# Nanobody design against a PQQ-like beta-propeller repeat protein

The target was a PQQ-like beta-propeller repeat protein from the PVC group of bacteria, and the sequence used may represent a single domain. The site comprised several beta strands and neighbouring loops, which presented both hydrophobic and charged side chains. The binder was a 124-residue nanobody, numbered sequentially along its chain. All structures and outcomes described here were computed rather than measured.

Target sequence: MTAGHGLWRLSKGSNVSSPVYHDGHLYFAHENLGVVNCVEARTGKIVYEERLTPSPGQIYSSPVLADGKLYYVSRRGSVFVLAAKPTFEQLARNDLGDRTTFNASPALADGRLLLRSDQFLYCIGQ

Starting nanobody: QVQLQESGGGLVQAGGSLRLSCTVSGRTGNIKLMGWFRQAAGKGREFVAAMSRYGIIEYHTDSVKGRFTISKDSAKNTMYLQMNSLKPEDTAVYYCAHSNEYSGPDDPKKYVNWGQGTQVTVSS

Predicted starting complex, target first:
Amino acid sequence: MTAGHGLWRLSKGSNVSSPVYHDGHLYFAHENLGVVNCVEARTGKIVYEERLTPSPGQIYSSPVLADGKLYYVSRRGSVFVLAAKPTFEQLARNDLGDRTTFNASPALADGRLLLRSDQFLYCIGQ
Amino acid sequence: QVQLQESGGGLVQAGGSLRLSCTVSGRTGNIKLMGWFRQAAGKGREFVAAMSRYGIIEYHTDSVKGRFTISKDSAKNTMYLQMNSLKPEDTAVYYCAHSNEYSGPDDPKKYVNWGQGTQVTVSS
Repeated sequence: MTAGHGLWRLSKGSNVSSPVYHDGHLYFAHENLGVVNCVEARTGKIVYEERLTPSPGQIYSSPVLADGKLYYVSRRGSVFVLAAKPTFEQLARNDLGDRTTFNASPALADGRLLLRSDQFLYCIGQ
Repeated sequence: QVQLQESGGGLVQAGGSLRLSCTVSGRTGNIKLMGWFRQAAGKGREFVAAMSRYGIIEYHTDSVKGRFTISKDSAKNTMYLQMNSLKPEDTAVYYCAHSNEYSGPDDPKKYVNWGQGTQVTVSS
């Protein structure tokens, strides 16, 4: 802990998803830059700030934490899977290819992520 | 090797404003933080502000809170320090620097390359 050192903050004009807390850390994505962050929750110190590959486009939703993994869902229906730990590790990317008028109500069931579009319910697991 | 060059220093009256620039070139792929430090005569280097590589997260020392703003223009590979409401106590040589680590944004020992510095003098 470093006493007497200023406060951290998001830069003016940076839009990020609401963060998800896990094991002392906050995880979030920048809405437009294709960048994901992990910061220490107590101090705000950056653990990683890394670009998703390939570029996700926009990510408006918070990541979903499940079974040791973080799921970042882009507006185009791409799901980026990262390890839920304070080391950047992109595990997978799955493209759903669906454009939806259903607001996704992400849910976890038996270790699987459920995403809803206007036409389908997608079950993403493992 | 990363090269850093500051500009924009000078003499300004108390209460005035000044914008410093730091142009970055070379092998920038490992940069994690960019920071501003200052050194008054007879003192060590003092942390002023830093920002993360993509400009998402900023840090400031308490003494400049509300008066100094760090920013960047990625297209020009340039970091800025906007200094408003300047005080004689802000008189120093200002340095930009970079770190290849996210830890210790306020620790000058974590910064690996430094610019040559630019003098800021604030008169009463």

Each step edited the best design so far, termed the reference, and was compared with it.

## 1. Ile56Phe and Tyr59Trp

If tested, Ile56Phe with Tyr59Trp should come out far behind the reference. In CDR2, Ile56 had paired its backbone with target Ser11 and packed against target His30, Leu33, Val35 and Glu49. Tyr59 had rested on target Trp8 and hydrogen-bonded to the backbone of target Gly44. The variant could not be placed reliably, perhaps because one or both larger side chains crowded the interface.

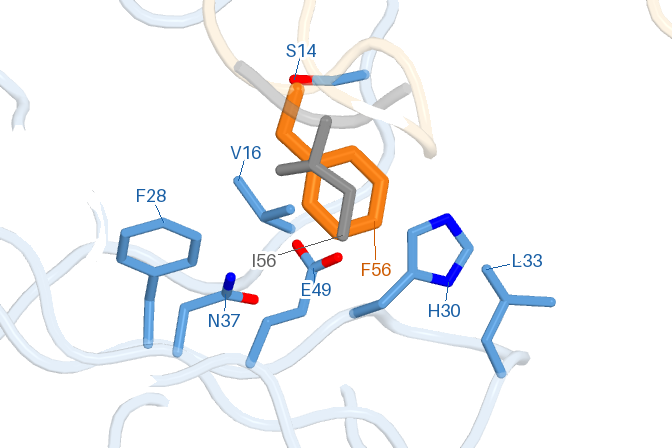
Ile56Phe near target Phe28, His30 and Leu33, with the old side chain gray, the new one orange and target residues blue. In every panel, a dashed line is a polar contact in that particular model; some don't hold up in repeat predictions, and the text doesn't count them.

## 2. Tyr54Ser and Tyr102Trp

In the Tyr54Ser, Tyr102Trp variant, predicted binding was weaker than in the reference. Tyr54 of CDR2 had covered target Val35, Glu49 and Arg51, while Tyr102 of CDR3 had lain against target Ile46, Tyr48 and Glu49 and hydrogen-bonded to the Glu49 backbone. No dependable pose emerged. Serine offers little packing surface and tryptophan lacks the hydroxyl, so either could have contributed.

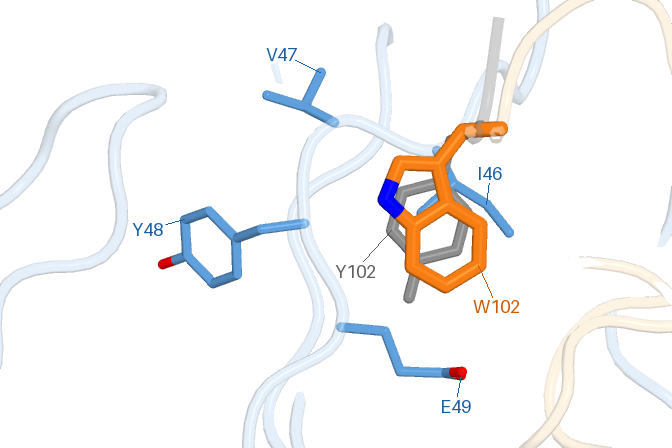
Tyr102Trp near target Ile46, Tyr48 and Glu49.

## 3. Tyr59Ile and Tyr102Glu

Against the reference, Tyr59Ile with Tyr102Glu likely lost on binding. The rings that had met target Trp8 and Ile46 were removed, and the binding geometry became uncertain. Isoleucine cannot reproduce a side-chain hydrogen bond, and glutamate may have been repelled by target Glu49.

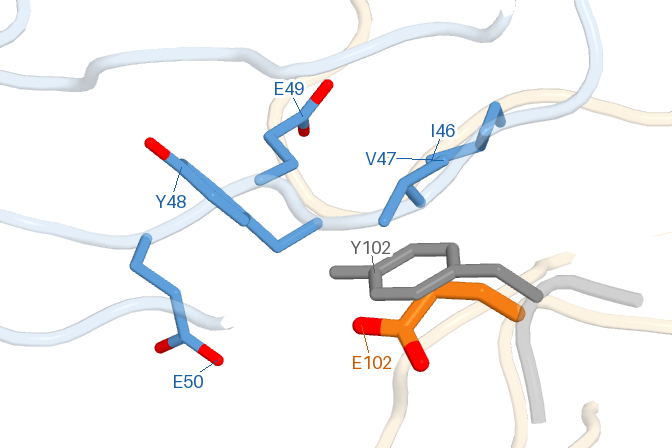
Tyr102Glu near target Ile46, Glu49 and Glu50.

## 4. Gly55Glu and Glu58Asp

Introducing Gly55Glu and Glu58Asp into CDR2 decreased predicted affinity. Both original residues had hydrogen-bonded to target Ser11, and Glu58 had also joined target Arg9 through backbone pairing and a salt bridge. With no trustworthy pose, the cause remained open, although aspartate may have been too short for those side-chain contacts.

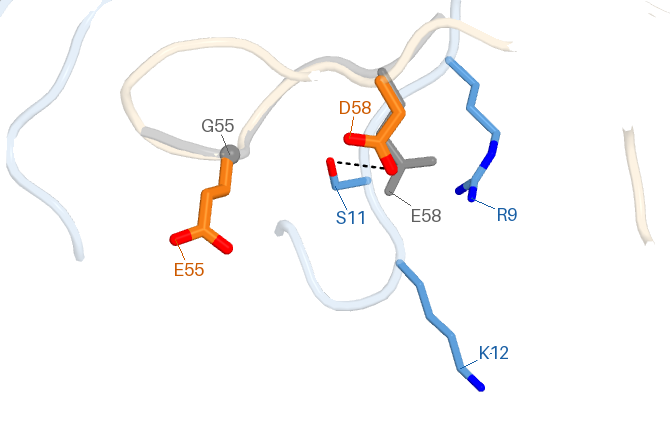
Gly55Glu and Glu58Asp near target Arg9, Ser11 and Lys12.

## 5. Gly29Ala and Ser103Asp

The calculations indicated that Gly29Ala with Ser103Asp was roughly neutral toward complex formation. Position 29, in CDR1, made no lasting target contact in either form. In CDR3, Asp103 formed a salt bridge with target Lys45 where serine had been unengaged, but neighbouring Tyr102 lost its hold on target Tyr48 and Glu49. Gain and loss may have cancelled.

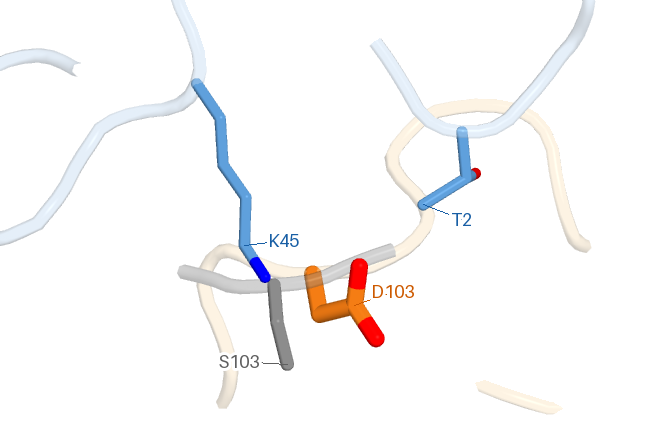
Ser103Asp near target Thr2 and Lys45.

## 6. Ile56Leu and Glu58Ser

If tested, Ile56Leu with Glu58Ser should fall behind the reference. The model could not settle on a complex. Serine cannot form a salt bridge with target Arg9, and leucine branches differently from the isoleucine that had fitted against target His30. Their effects could not be separated.

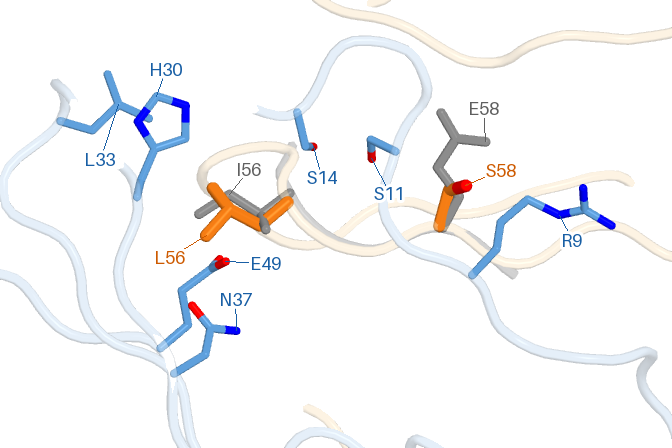
Ile56Leu and Glu58Ser near target Arg9, Ser11 and His30.

## 7. Leu33Met and Tyr54Phe

In the Leu33Met, Tyr54Phe variant, modelled binding was about as strong as in the reference. Binder position 33, in CDR1, only grazed target Ile46 before and after. Phe54 preserved the packing on target Val35, Glu49 and Arg51 and the backbone hydrogen bond to Glu49, suggesting that the hydroxyl was dispensable. A new salt bridge between binder Lys32 and target Glu50 brought no evident benefit.

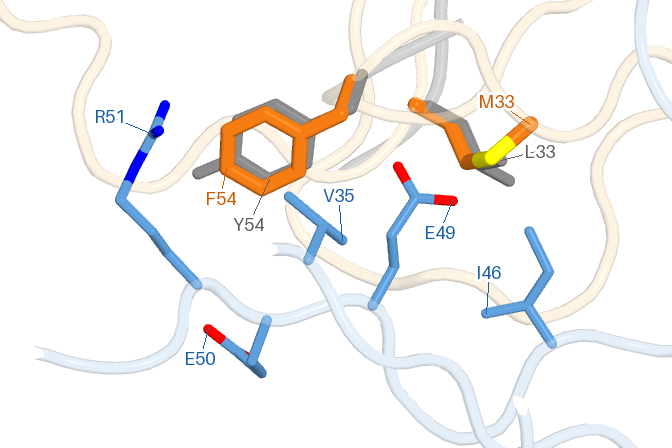
Tyr54Phe and Leu33Met near target Val35, Ile46, Glu49 and Arg51.

## 8. Arg53His and Asp106His

Against the reference, Arg53His with Asp106His likely tied on binding. In CDR2, the backbone hydrogen bond from position 53 to target Glu49 faded to a marginal contact, and binder Ile56 stopped packing on that glutamate. In CDR3, position 106 lost its faint contact with target His5. These interactions apparently contributed little.

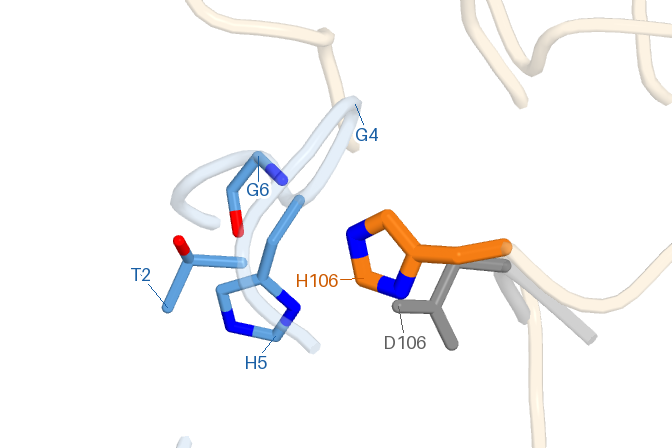
Asp106His near target Gly4, His5 and Gly6.

## 9. Gly55Ala and Asp106Glu

Introducing Gly55Ala and Asp106Glu left predicted affinity essentially unchanged. Ala55 kept the backbone hydrogen bond to target Ser11 and added one to target Ser14, while Glu106 no longer brushed target His5. Position 55 thus seemed able to accept a side chain.

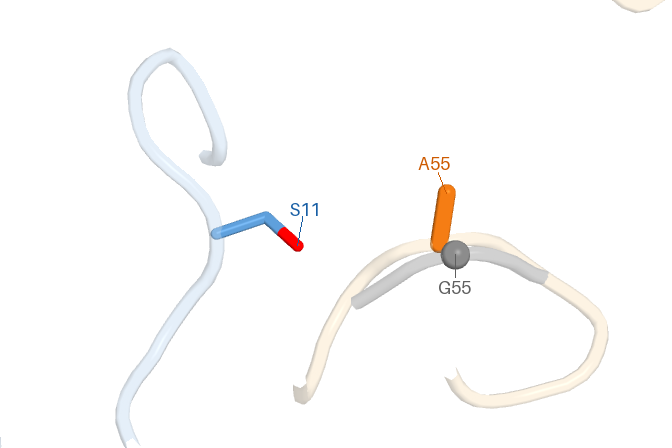
Gly55Ala beside target Ser11.

## 10. Ser52Asn and Glu101Asp

The calculations indicated that Ser52Asn with Glu101Asp favored complex formation, and this variant became the reference. In CDR2, Asn52 retained serine's hydrogen bond to target Glu49 and additionally packed on target Ile46. Position 101, in CDR3, had no stable contact in either form, making asparagine the likelier, though unproven, cause.

Nearby contacts shifted too. Binder Tyr54, Ile57 and Tyr59 gained packing on target Leu33, Phe28 and Gly44, respectively, while binder Ile56 released target Leu33, Val35 and Glu49.

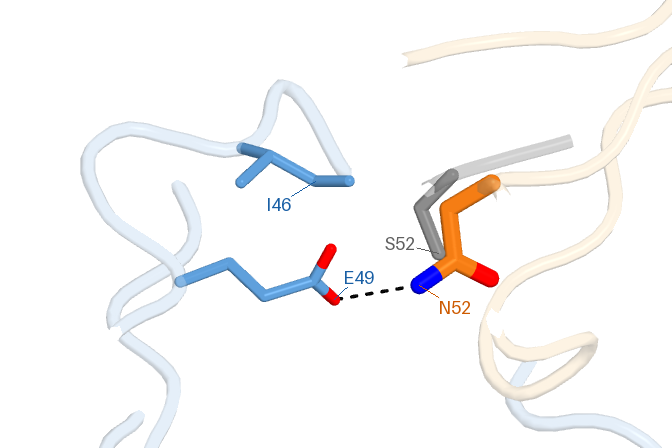
Ser52Asn near target Ile46 and Glu49.

## 11. Asn52Gln and Ile56Tyr

If tested, Asn52Gln with Ile56Tyr should trail the reference by a wide margin. No credible pose was obtained. Glutamine lengthened the side chain beside target Ile46 and Glu49, and tyrosine introduced a rigid ring where Ile56 had packed on target Phe28 and His30. Either may have fitted poorly.

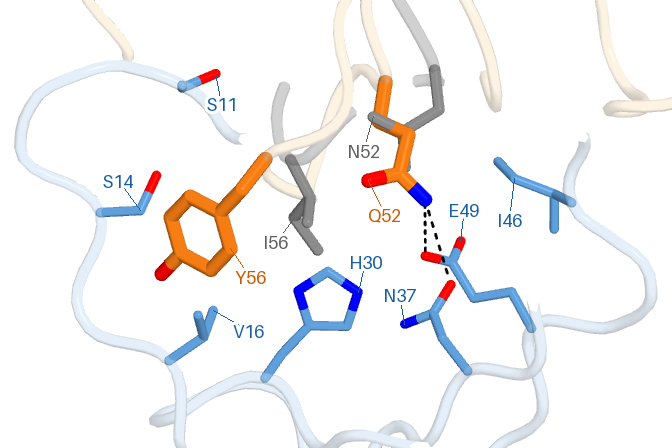
Ile56Tyr and Asn52Gln near target His30, Ile46 and Glu49.

## 12. Asn52His and Pro105Ile

In the Asn52His, Pro105Ile variant, predicted binding was much weaker. His52 kept asparagine's contacts, and binder Arg53 gained a salt bridge with target Glu49. However, CDR3 position 105 lost its packing on target Met1, binder Tyr54 left target Val35, and binder Ile57 left target Phe28. Poorer hydrophobic packing may have contributed, but the contacts did not fully explain so large a decline.

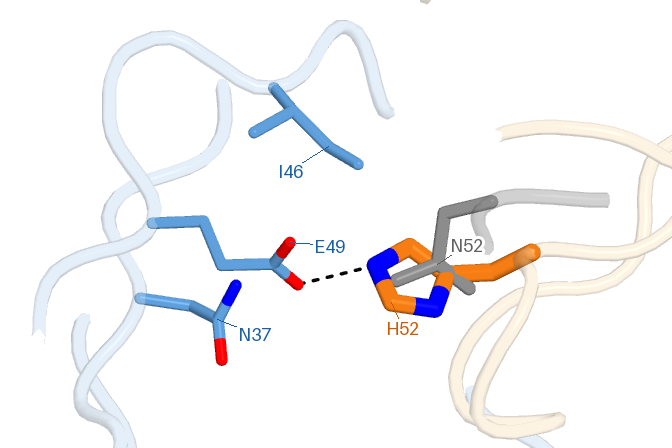
Asn52His near target Asn37, Ile46 and Glu49.

## 13. Ile56Ser and Ile57Trp

Against the reference, Ile56Ser with Ile57Trp likely lost heavily on binding. Both CDR2 isoleucines had packed on target Phe28, with Ile56 also meeting target His30 and Ile57 meeting target Ile46. Shrinking one and enlarging the other plausibly spoiled this fit, and no reliable complex was found.

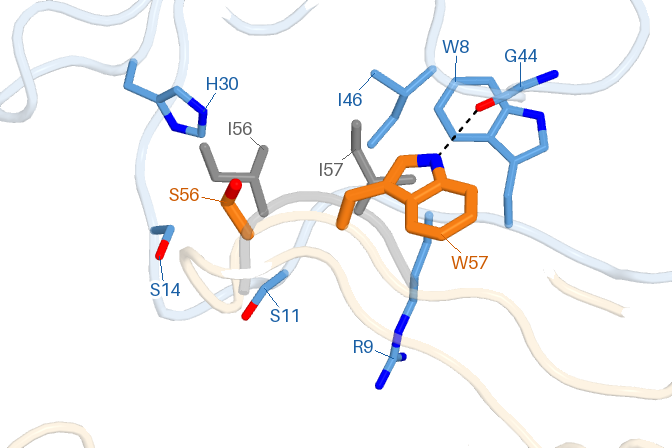
Ile56Ser and Ile57Trp near target Trp8, His30 and Ile46.

## 14. Gly55His and Val112Pro

Introducing Gly55His and Val112Pro increased predicted affinity, and both were carried forward. Gly55 had by then only skimmed target Ser11 and Ser14, whereas His55 packed on and hydrogen-bonded to Ser11, as suits a polar ring. Framework His60 also gained packing on target Leu7. Position 112, in CDR3, made no persistent contact before or after, although proline might have helped indirectly by stiffening the loop.

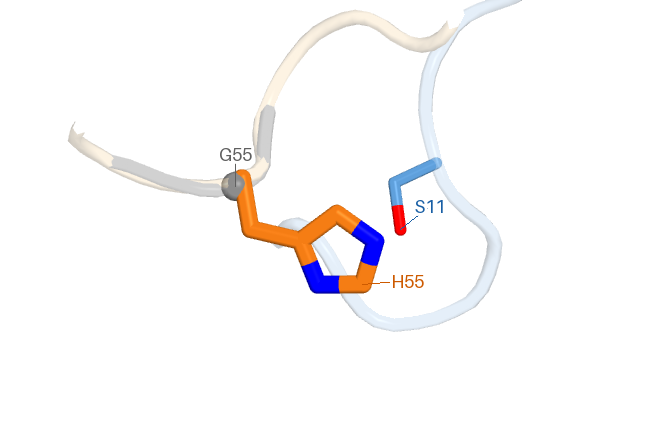
Gly55His beside target Ser11.

## 15. His55Leu and Tyr102Arg

The calculations indicated that His55Leu with Tyr102Arg strongly disfavored complex formation. The pose became unreliable. Leucine's side chain cannot hydrogen-bond to target Ser11, and arginine, though opposite in charge to target Glu49, lacks the ring that had packed on it and on target Ile46.

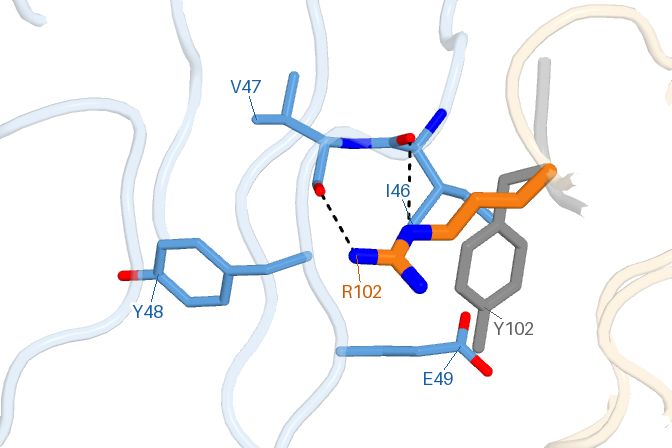
Tyr102Arg near target Ile46, Tyr48 and Glu49.

## 16. Ile56Met and Pro105His

If tested, Ile56Met with Pro105His should come out ahead, and this variant became the reference. Met56 preserved the backbone pairing with target Ser11 and the packing on target Val16, Phe28 and His30, while also reaching target Ala29 and Asn37. Its flexible, unbranched chain may have entered space unavailable to the branched, aromatic or short residues tried earlier. Position 105 lacked a steady contact both before and after, although its contribution was not isolated.

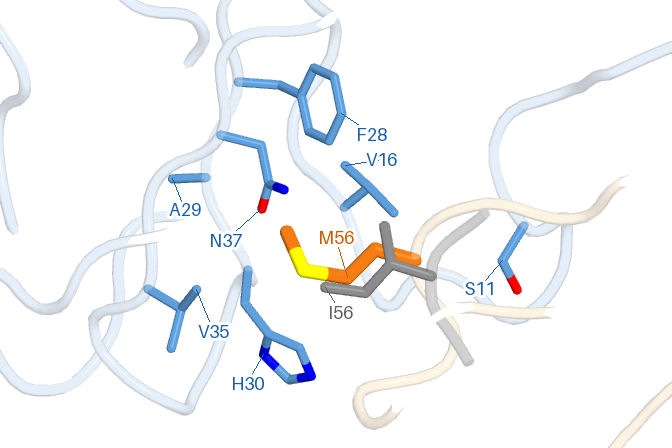
Ile56Met near target Val16, Phe28, Ala29, His30 and Asn37.

## 17. Asn52Tyr and Tyr102Asp

In the Asn52Tyr, Tyr102Asp variant, predicted binding was far weaker than in the reference. Both original residues had packed on target Ile46 and hydrogen-bonded to target Glu49. No convincing pose resulted. Tyrosine may have been too bulky at position 52, while aspartate removed a ring and placed like charges together.

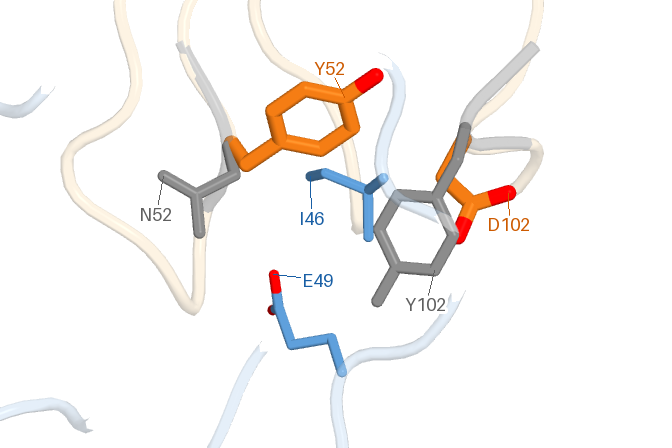
Tyr102Asp and Asn52Tyr near target Ile46 and Glu49, with the variant laid onto the earlier design's pose.

## The resulting design

The best design, from step 16, combined Ser52Asn, Gly55His, Ile56Met, Glu101Asp, Pro105His and Val112Pro. It was predicted to bind far better than the starting nanobody, with a confidently modelled interface.

Final nanobody: QVQLQESGGGLVQAGGSLRLSCTVSGRTGNIKLMGWFRQAAGKGREFVAAMNRYHMIEYHTDSVKGRFTISKDSAKNTMYLQMNSLKPEDTAVYYCAHSNDYSGHDDPKKYPNWGQGTQVTVSS

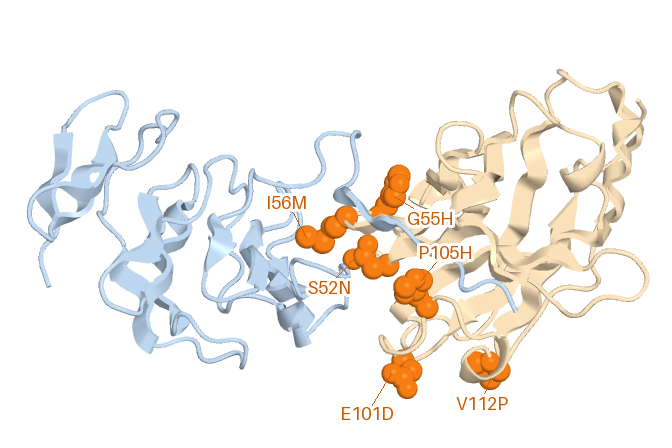
The whole final complex, with the target pale blue, the binder pale orange and side chains differing from the start shown as orange spheres.

## What the predictions favored

CDR2 carried most of the interface. Binder Met56 and Glu58 paired their backbones with target Ser11 and Arg9, and framework His60 extended this pairing to target Leu7, on which binder Lys65 also packed. The predictions favored a compact hydrogen-bonding side chain at binder position 52, an aromatic ring at 54, histidine at 55 and a long, flexible hydrophobic chain at 56. They also favored retaining binder Ile57 against target Phe28, Val39 and Ile46, Glu58 opposite target Arg9, Tyr59 on target Trp8, and Tyr102 against target Ile46 and Glu49.

Because edits came in pairs, these preferences remained inferences. The predictions argued against residues larger than asparagine at binder position 52, glutamate or leucine at 55, aromatic rings, leucine or serine at 56, tryptophan at 57, shortening Glu58, and replacing Tyr59 or Tyr102. Extra salt bridges accompanied no predicted gain, whereas each improvement coincided with added packing by CDR2.